# Stepwise mutation of a nanobody against small ubiquitin-related modifier

The starting design is a 125-residue nanobody (VHH) that lays its CDR2 loop along a strand of small ubiquitin-related modifier (SUMO) and against the neighboring helix.

Target sequence: MGDDDSAVNNNGSSPVNNQGEHIQVKVRSPDGAEVFFKIKRKTKLEKLMEVYCNRLGQSMEAVRFLYDGDRIHGDNTPEQLGIEDGDVIDAMVQQTGGSF

Starting design: QVQLQESGGGLVQAGGSLRLSCTTSGFTSNNYDGSWFRQAPGEEREFVGAIDWDGSLMYYADSVKGRFTISRDNAKNTFYLQMNSLKTEDTAVYYCAATTNRGAILGKEEGYDYWGQGTQVTVSS

This is the structural model for those sequences.
């Protein structure tokens, strides 16, 4: 299946409005808390991840972000991962357990 | 000499809409993150929402999600707060704030270096 650009539907004279549209994404922690974001589909998720970690007082290394069970990396975008409007990203705080 | 000035506050009936503007000056470029906070009488100042410098990321307090929208127009050195479906609980002084810290959108007052003087929003029943 190839990629199609059907940019002409409604006598539109503002073609720029169809790219980089924001989607709504929720980031959910294990305790059920949710943080609500709007992000453009082509924006690297590192921005969202940084804001979330900063709000929690956690380092980026202390938190894993998952979409649909797969780990998200900071250079990924919603478009690359197929994240859609209203979707949920799970944030999991990594624990350092055990003894040396 | 960075300055921020809010405008657009006023009296509105519950269920109504109001748009606030924060006009900025004195920044050397558009590389600043913007935010809105509010403070009701006798309450602590609370975060409302934030937008990064190029408008690619916004983030909102739970109390306003789905009702408020932040946007920016860098050609006009202005960012906005569109408030819909207003409730009496939204009555407060609204402040705009900004920071030049690269890539950070913070929901905490300590993350913002520059502040406006505030504009009153009053929602009547």

Numbering is sequential along each chain, not by an antibody scheme. Binder S56 and M58 form backbone hydrogen bonds with target K40 and K38, respectively. Between them, L57 nestles against target F37, I39, K47 and L48. Binder Y59 covers an adjoining patch, while D52 and D54 form salt bridges with target K47.

All structures and binding effects here come from calculation, not experiment. Each step mutates the reference, the best design so far, and is compared with it.

## Step 1. G107A

G107A comes out behind in the prediction. This CDR3 glycine has no stable target contact, and the mutant cannot be placed reliably, so contacts do not explain the loss.

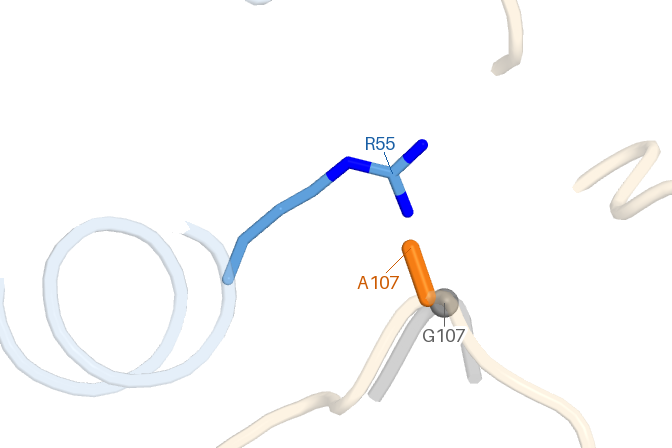
G107A overlaid on the reference pose near target R55, with the old side chain gray, the new one orange and target residues blue. Dashes in these pictures mark polar contacts in a single prediction; the discussion ignores those that don't recur across predictions.

## Step 2. W53R, S56V, K108I

With W53R, S56V and K108I, predicted affinity is lower. Binder W53 and K108 only graze the target, whereas S56 rests against target K40 and T43 and hydrogen-bonds to K47. Losing its hydroxyl may matter, but the mutant's pose is uncertain and no mutation is isolated.

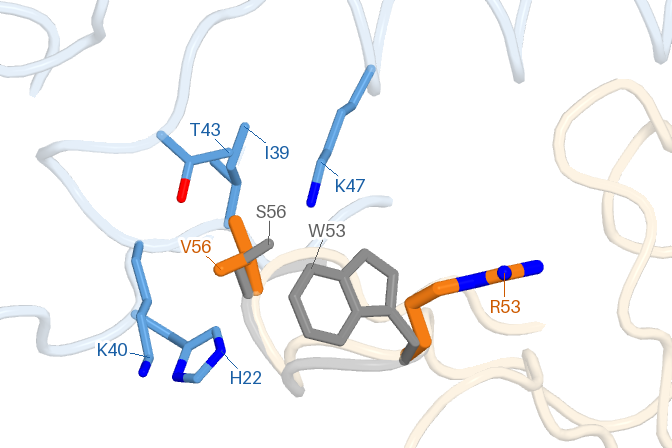
S56V and W53R overlaid on the reference pose near target K40, T43 and K47.

## Step 3. I105F, G107A, K108I

Combining I105F, G107A and K108I in CDR3 greatly reduces predicted binding. The original residues at most brush target V51, N54 and R55, and no dependable pose emerges, leaving the cause unclear.

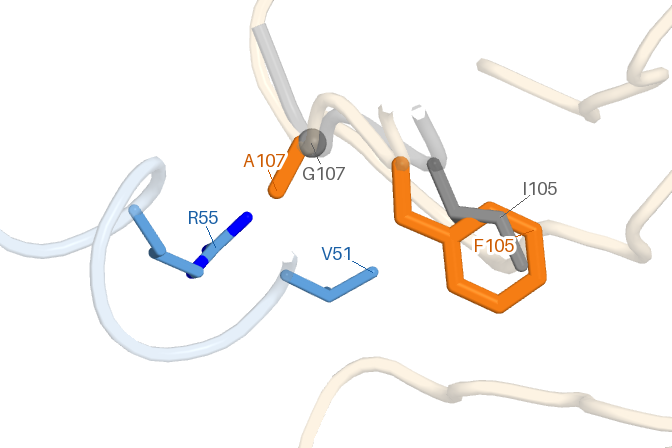
I105F and G107A overlaid on the reference pose near target V51 and R55.

## Step 4. S56W

S56W is predicted to be very harmful. The mutant has no trustworthy pose; an indole probably cannot fit where serine lets the backbone pair with target K40.

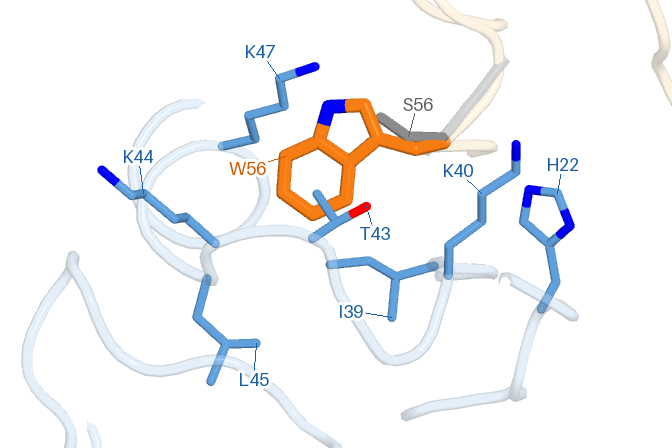
S56W overlaid on the reference pose among target I39, K40, T43 and K47.

## Step 5. Y59W

Y59W improves predicted binding and becomes the reference. Tyrosine contacts target V35, F37, V51 and R55, hydrogen-bonding to the last. Tryptophan keeps only F37 and V51, and binder L106 now also meets V51. The larger ring may fit this hydrophobic patch well enough to outweigh the lost bond.

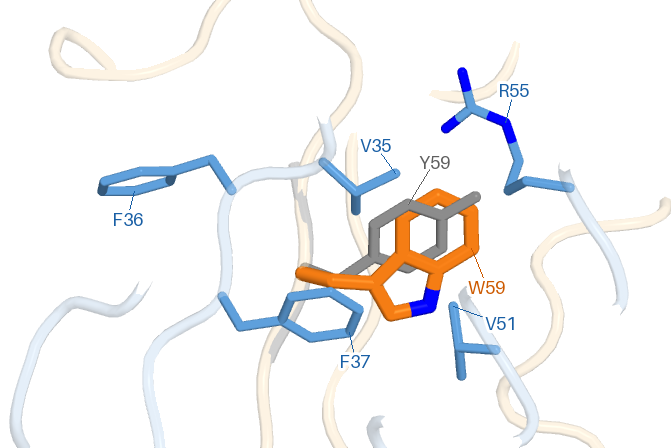
Y59W beside target V35, F37, V51 and R55.

## Step 6. D52N

Predicted binding is essentially unchanged by D52N, which is not kept. In this reference, binder D52 only skims target K47, and asparagine does likewise, although the pose shifts. The charge apparently contributes little in this arrangement.

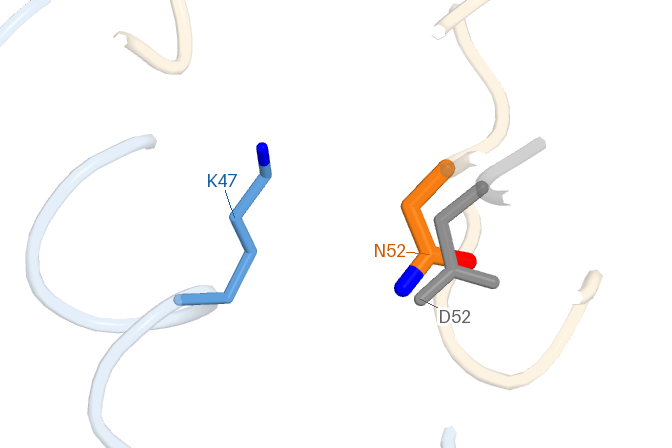
D52N beside target K47.

## Step 7. G55E, A104F, L106F

G55E, A104F and L106F together come out ahead in the prediction and are carried forward. In CDR3, F106 extends leucine's contact with target V51 to V35 and R55, and adds a backbone hydrogen bond to target N54. Binder F104 lightly touches target K47 and V51, while binder E55 retains a backbone hydrogen bond to target H22. Broader aromatic packing is a plausible explanation, though the contributions cannot be separated.

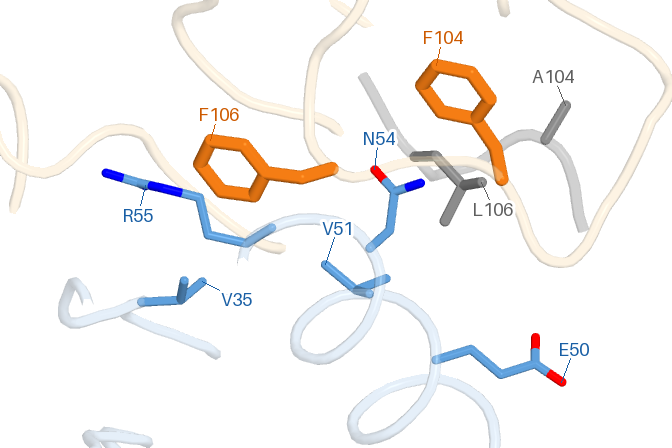
L106F and A104F with target V35, E50, V51, N54 and R55.

## Step 8. D52G

The predicted effect of D52G is negative. In the current reference, binder D52 lies against target K47 and forms a salt bridge, which glycine cannot do. Asparagine may have been tolerated earlier because that bridge was absent, or because it preserves the side chain's size.

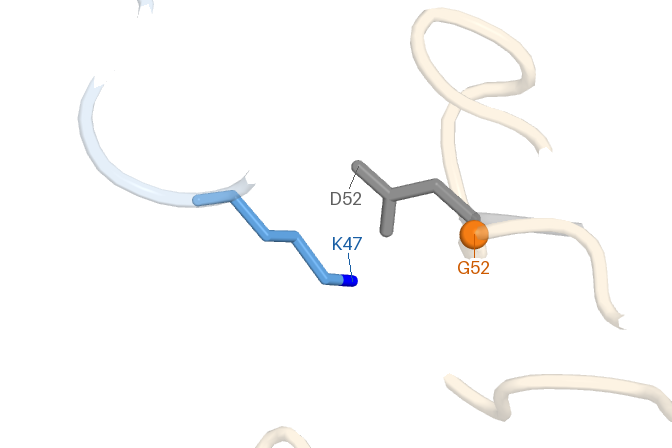
D52G beside target K47.

## Step 9. E55G, F104R, F106S

Predicted affinity is far lower with E55G, F104R and F106S. Binder S106 loses the phenylalanine's hold on target V35, V51, N54 and R55, and R104 makes only glancing contact. Position 55 keeps its backbone bond. Binder W59 picks up target V35 and R55, apparently without making up for the missing rings.

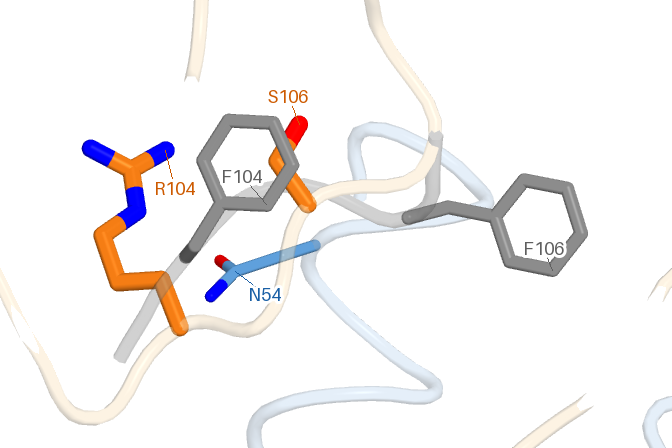
F106S and F104R near target N54, with the reference overlaid on the new pose.

## Step 10. L57W

L57W falls far behind in the prediction. Leucine sits between the target's strand (F37, I39) and helix (K47, L48). Tryptophan yields no reliable pose and is probably too bulky for this groove.

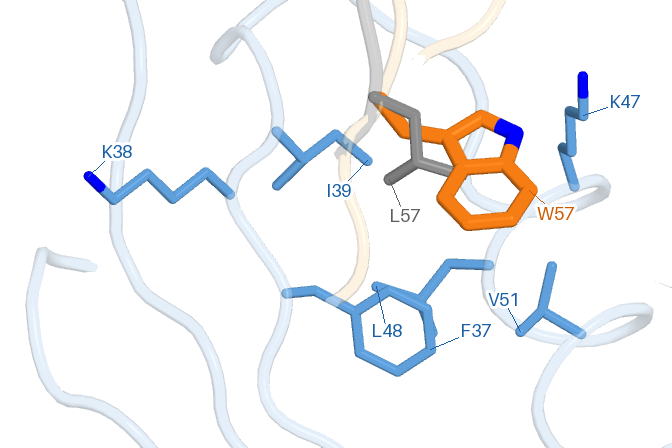
L57W overlaid on the reference pose among target F37, I39, K47 and L48.

## Step 11. E55I, M58V

Pairing E55I with M58V sharply reduces predicted binding. Both positions keep their backbone hydrogen bonds, but valine loses methionine's packing against target H22 and K38. Its shorter reach may be responsible, although removing the glutamate could also contribute.

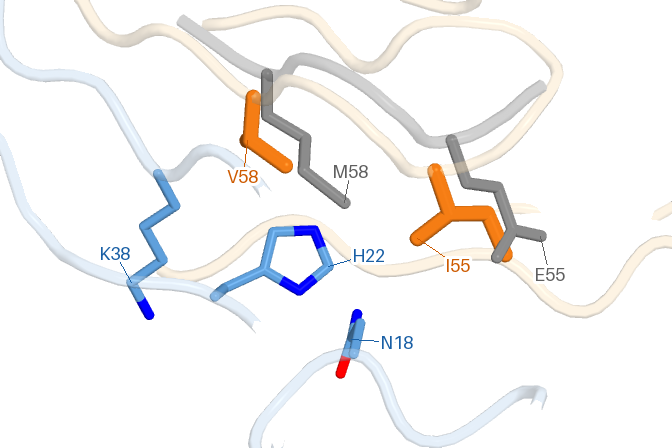
M58V and E55I with target N18, H22 and K38.

## Step 12. S56M, M58F, G103E

S56M, M58F and G103E have a strongly negative predicted effect. Binder G103 has no lasting contact, but S56 and M58 pair with the target strand. Larger side chains may disrupt that pairing, though the mutant's placement is too uncertain to tell.

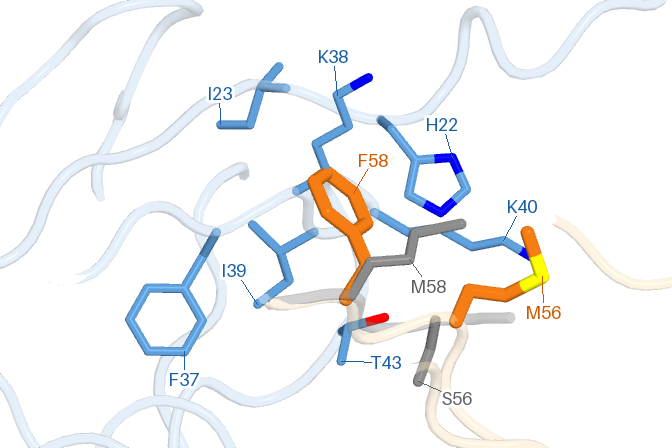
M58F and S56M overlaid on the reference pose near target H22, K38, K40 and T43.

## Step 13. R102N, G103Y, F106K

The CDR3 mutations R102N, G103Y and F106K leave predicted affinity much lower. Of the original residues, only F106 steadily engages the target. Lysine would plausibly suit neither hydrophobic V35 and V51 nor positive R55 on the target, but no credible pose confirms this.

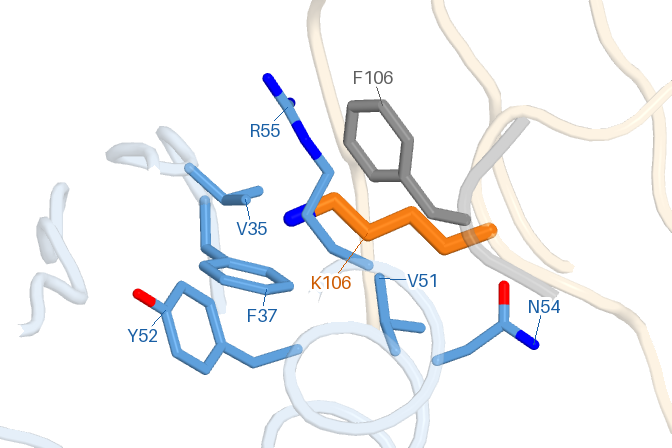
F106K overlaid on the reference pose near target V35, V51, N54 and R55.

## Step 14. D54F, F104S, F106V

Together, D54F, F104S and F106V are predicted to be highly harmful. Binder V106 rests only on target N54, S104 loses contact, and binder position 54 still just grazes target K40. The backbone bond between binder Y60 and target F36 also disappears, and binder R102 approaches the like-charged target K47. Reduced hydrophobic coverage is one likely cause.

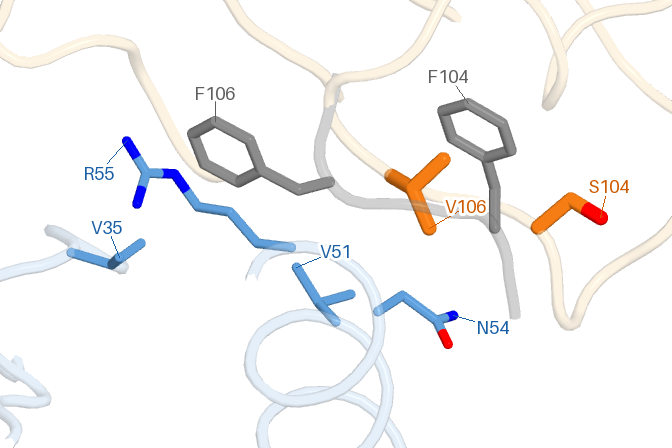
F106V and F104S with target V35, V51, N54 and R55.

## Step 15. S56Y, G103W

Predicted binding drops steeply with S56Y and G103W. The mutant cannot be positioned with confidence. As with S56W, a ring may crowd the serine's site beside target K40 and T43, though tryptophan at the previously noncontacting position 103 may share the blame.

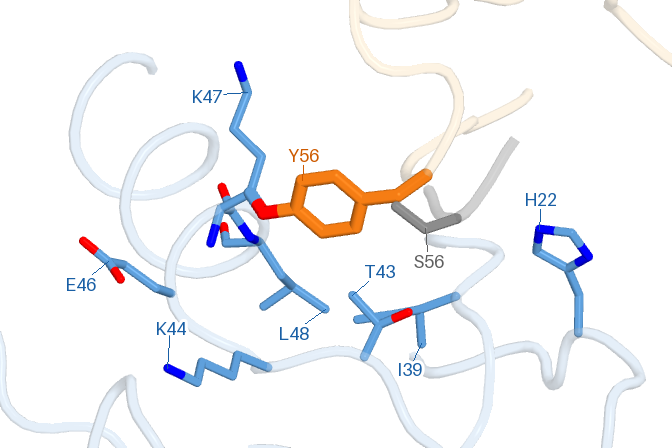
S56Y among target H22, I39, T43 and K47.

## Step 16. D33E, D113K

D33E with D113K gives higher predicted affinity, and both join the reference. In CDR1, position 33 gives up its salt bridge to target K47, and neither new residue steadily touches the target. Instead, K47 gains a salt bridge from binder D54 and a hydrogen bond from S56, while losing contact with W59. Binder F104 settles onto target V51. The benefit therefore appears indirect.

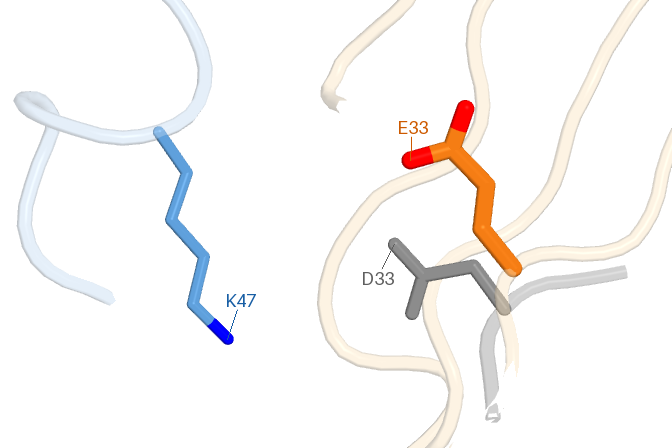
D33E near target K47.

## Step 17. K108P

K108P lowers predicted affinity and is not kept. Binder K108 hydrogen-bonds to the backbone of target N54, whereas proline, which has no donor, merely brushes that residue. Losing this bond probably contributes.

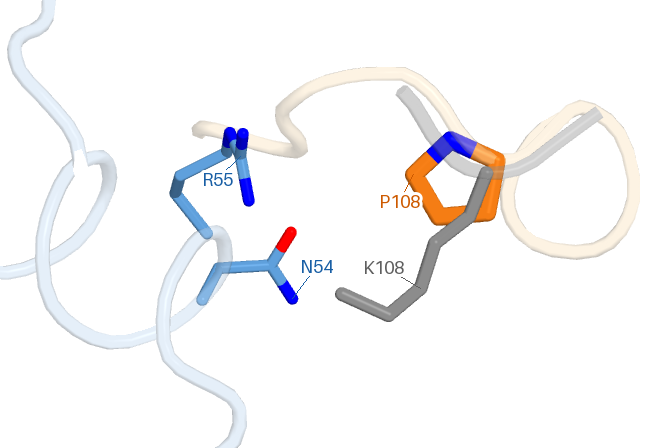
K108P beside target N54 and R55.

## The final design and what the target favors

The best design is that of step 16, which carries D33E, G55E, Y59W, A104F, L106F and D113K. It comes out far ahead of the start in the prediction, with a confidently modelled interface.

Final design: QVQLQESGGGLVQAGGSLRLSCTTSGFTSNNYEGSWFRQAPGEEREFVGAIDWDESLMWYADSVKGRFTISRDNAKNTFYLQMNSLKTEDTAVYYCAATTNRGFIFGKEEGYKYWGQGTQVTVSS

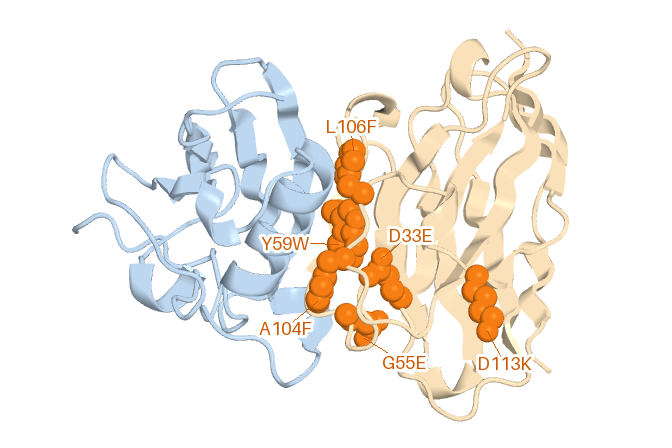
The final complex, with the target pale blue, the binder pale orange and side chains that differ from the start as orange spheres.

The predictions favor a binder that pairs with the target's strand and fills the groove beside its helix. The backbones of binder S56, M58 and Y60 bond to target K40, K38 and F36, respectively. The preferred side chains are a small serine at 56, leucine in the groove at 57, a long, flexible methionine at 58 and tryptophan at 59, over target F37 and V51.

In CDR3, the predictions favor phenylalanines at 104 and 106 around target V51, although these positions, like 58, change only alongside others. Polar contacts line the helix: binder D52 and D54 pair with target K47, binder R102 with target E50, and binder K108 with the backbone of target N54.

The predictions argue against bulky residues at binder position 56, tryptophan at 57, glycine at 52, alanine at 107 and proline at 108. Combinations that replace methionine at 58, or put a small or charged residue at 106, are also best avoided.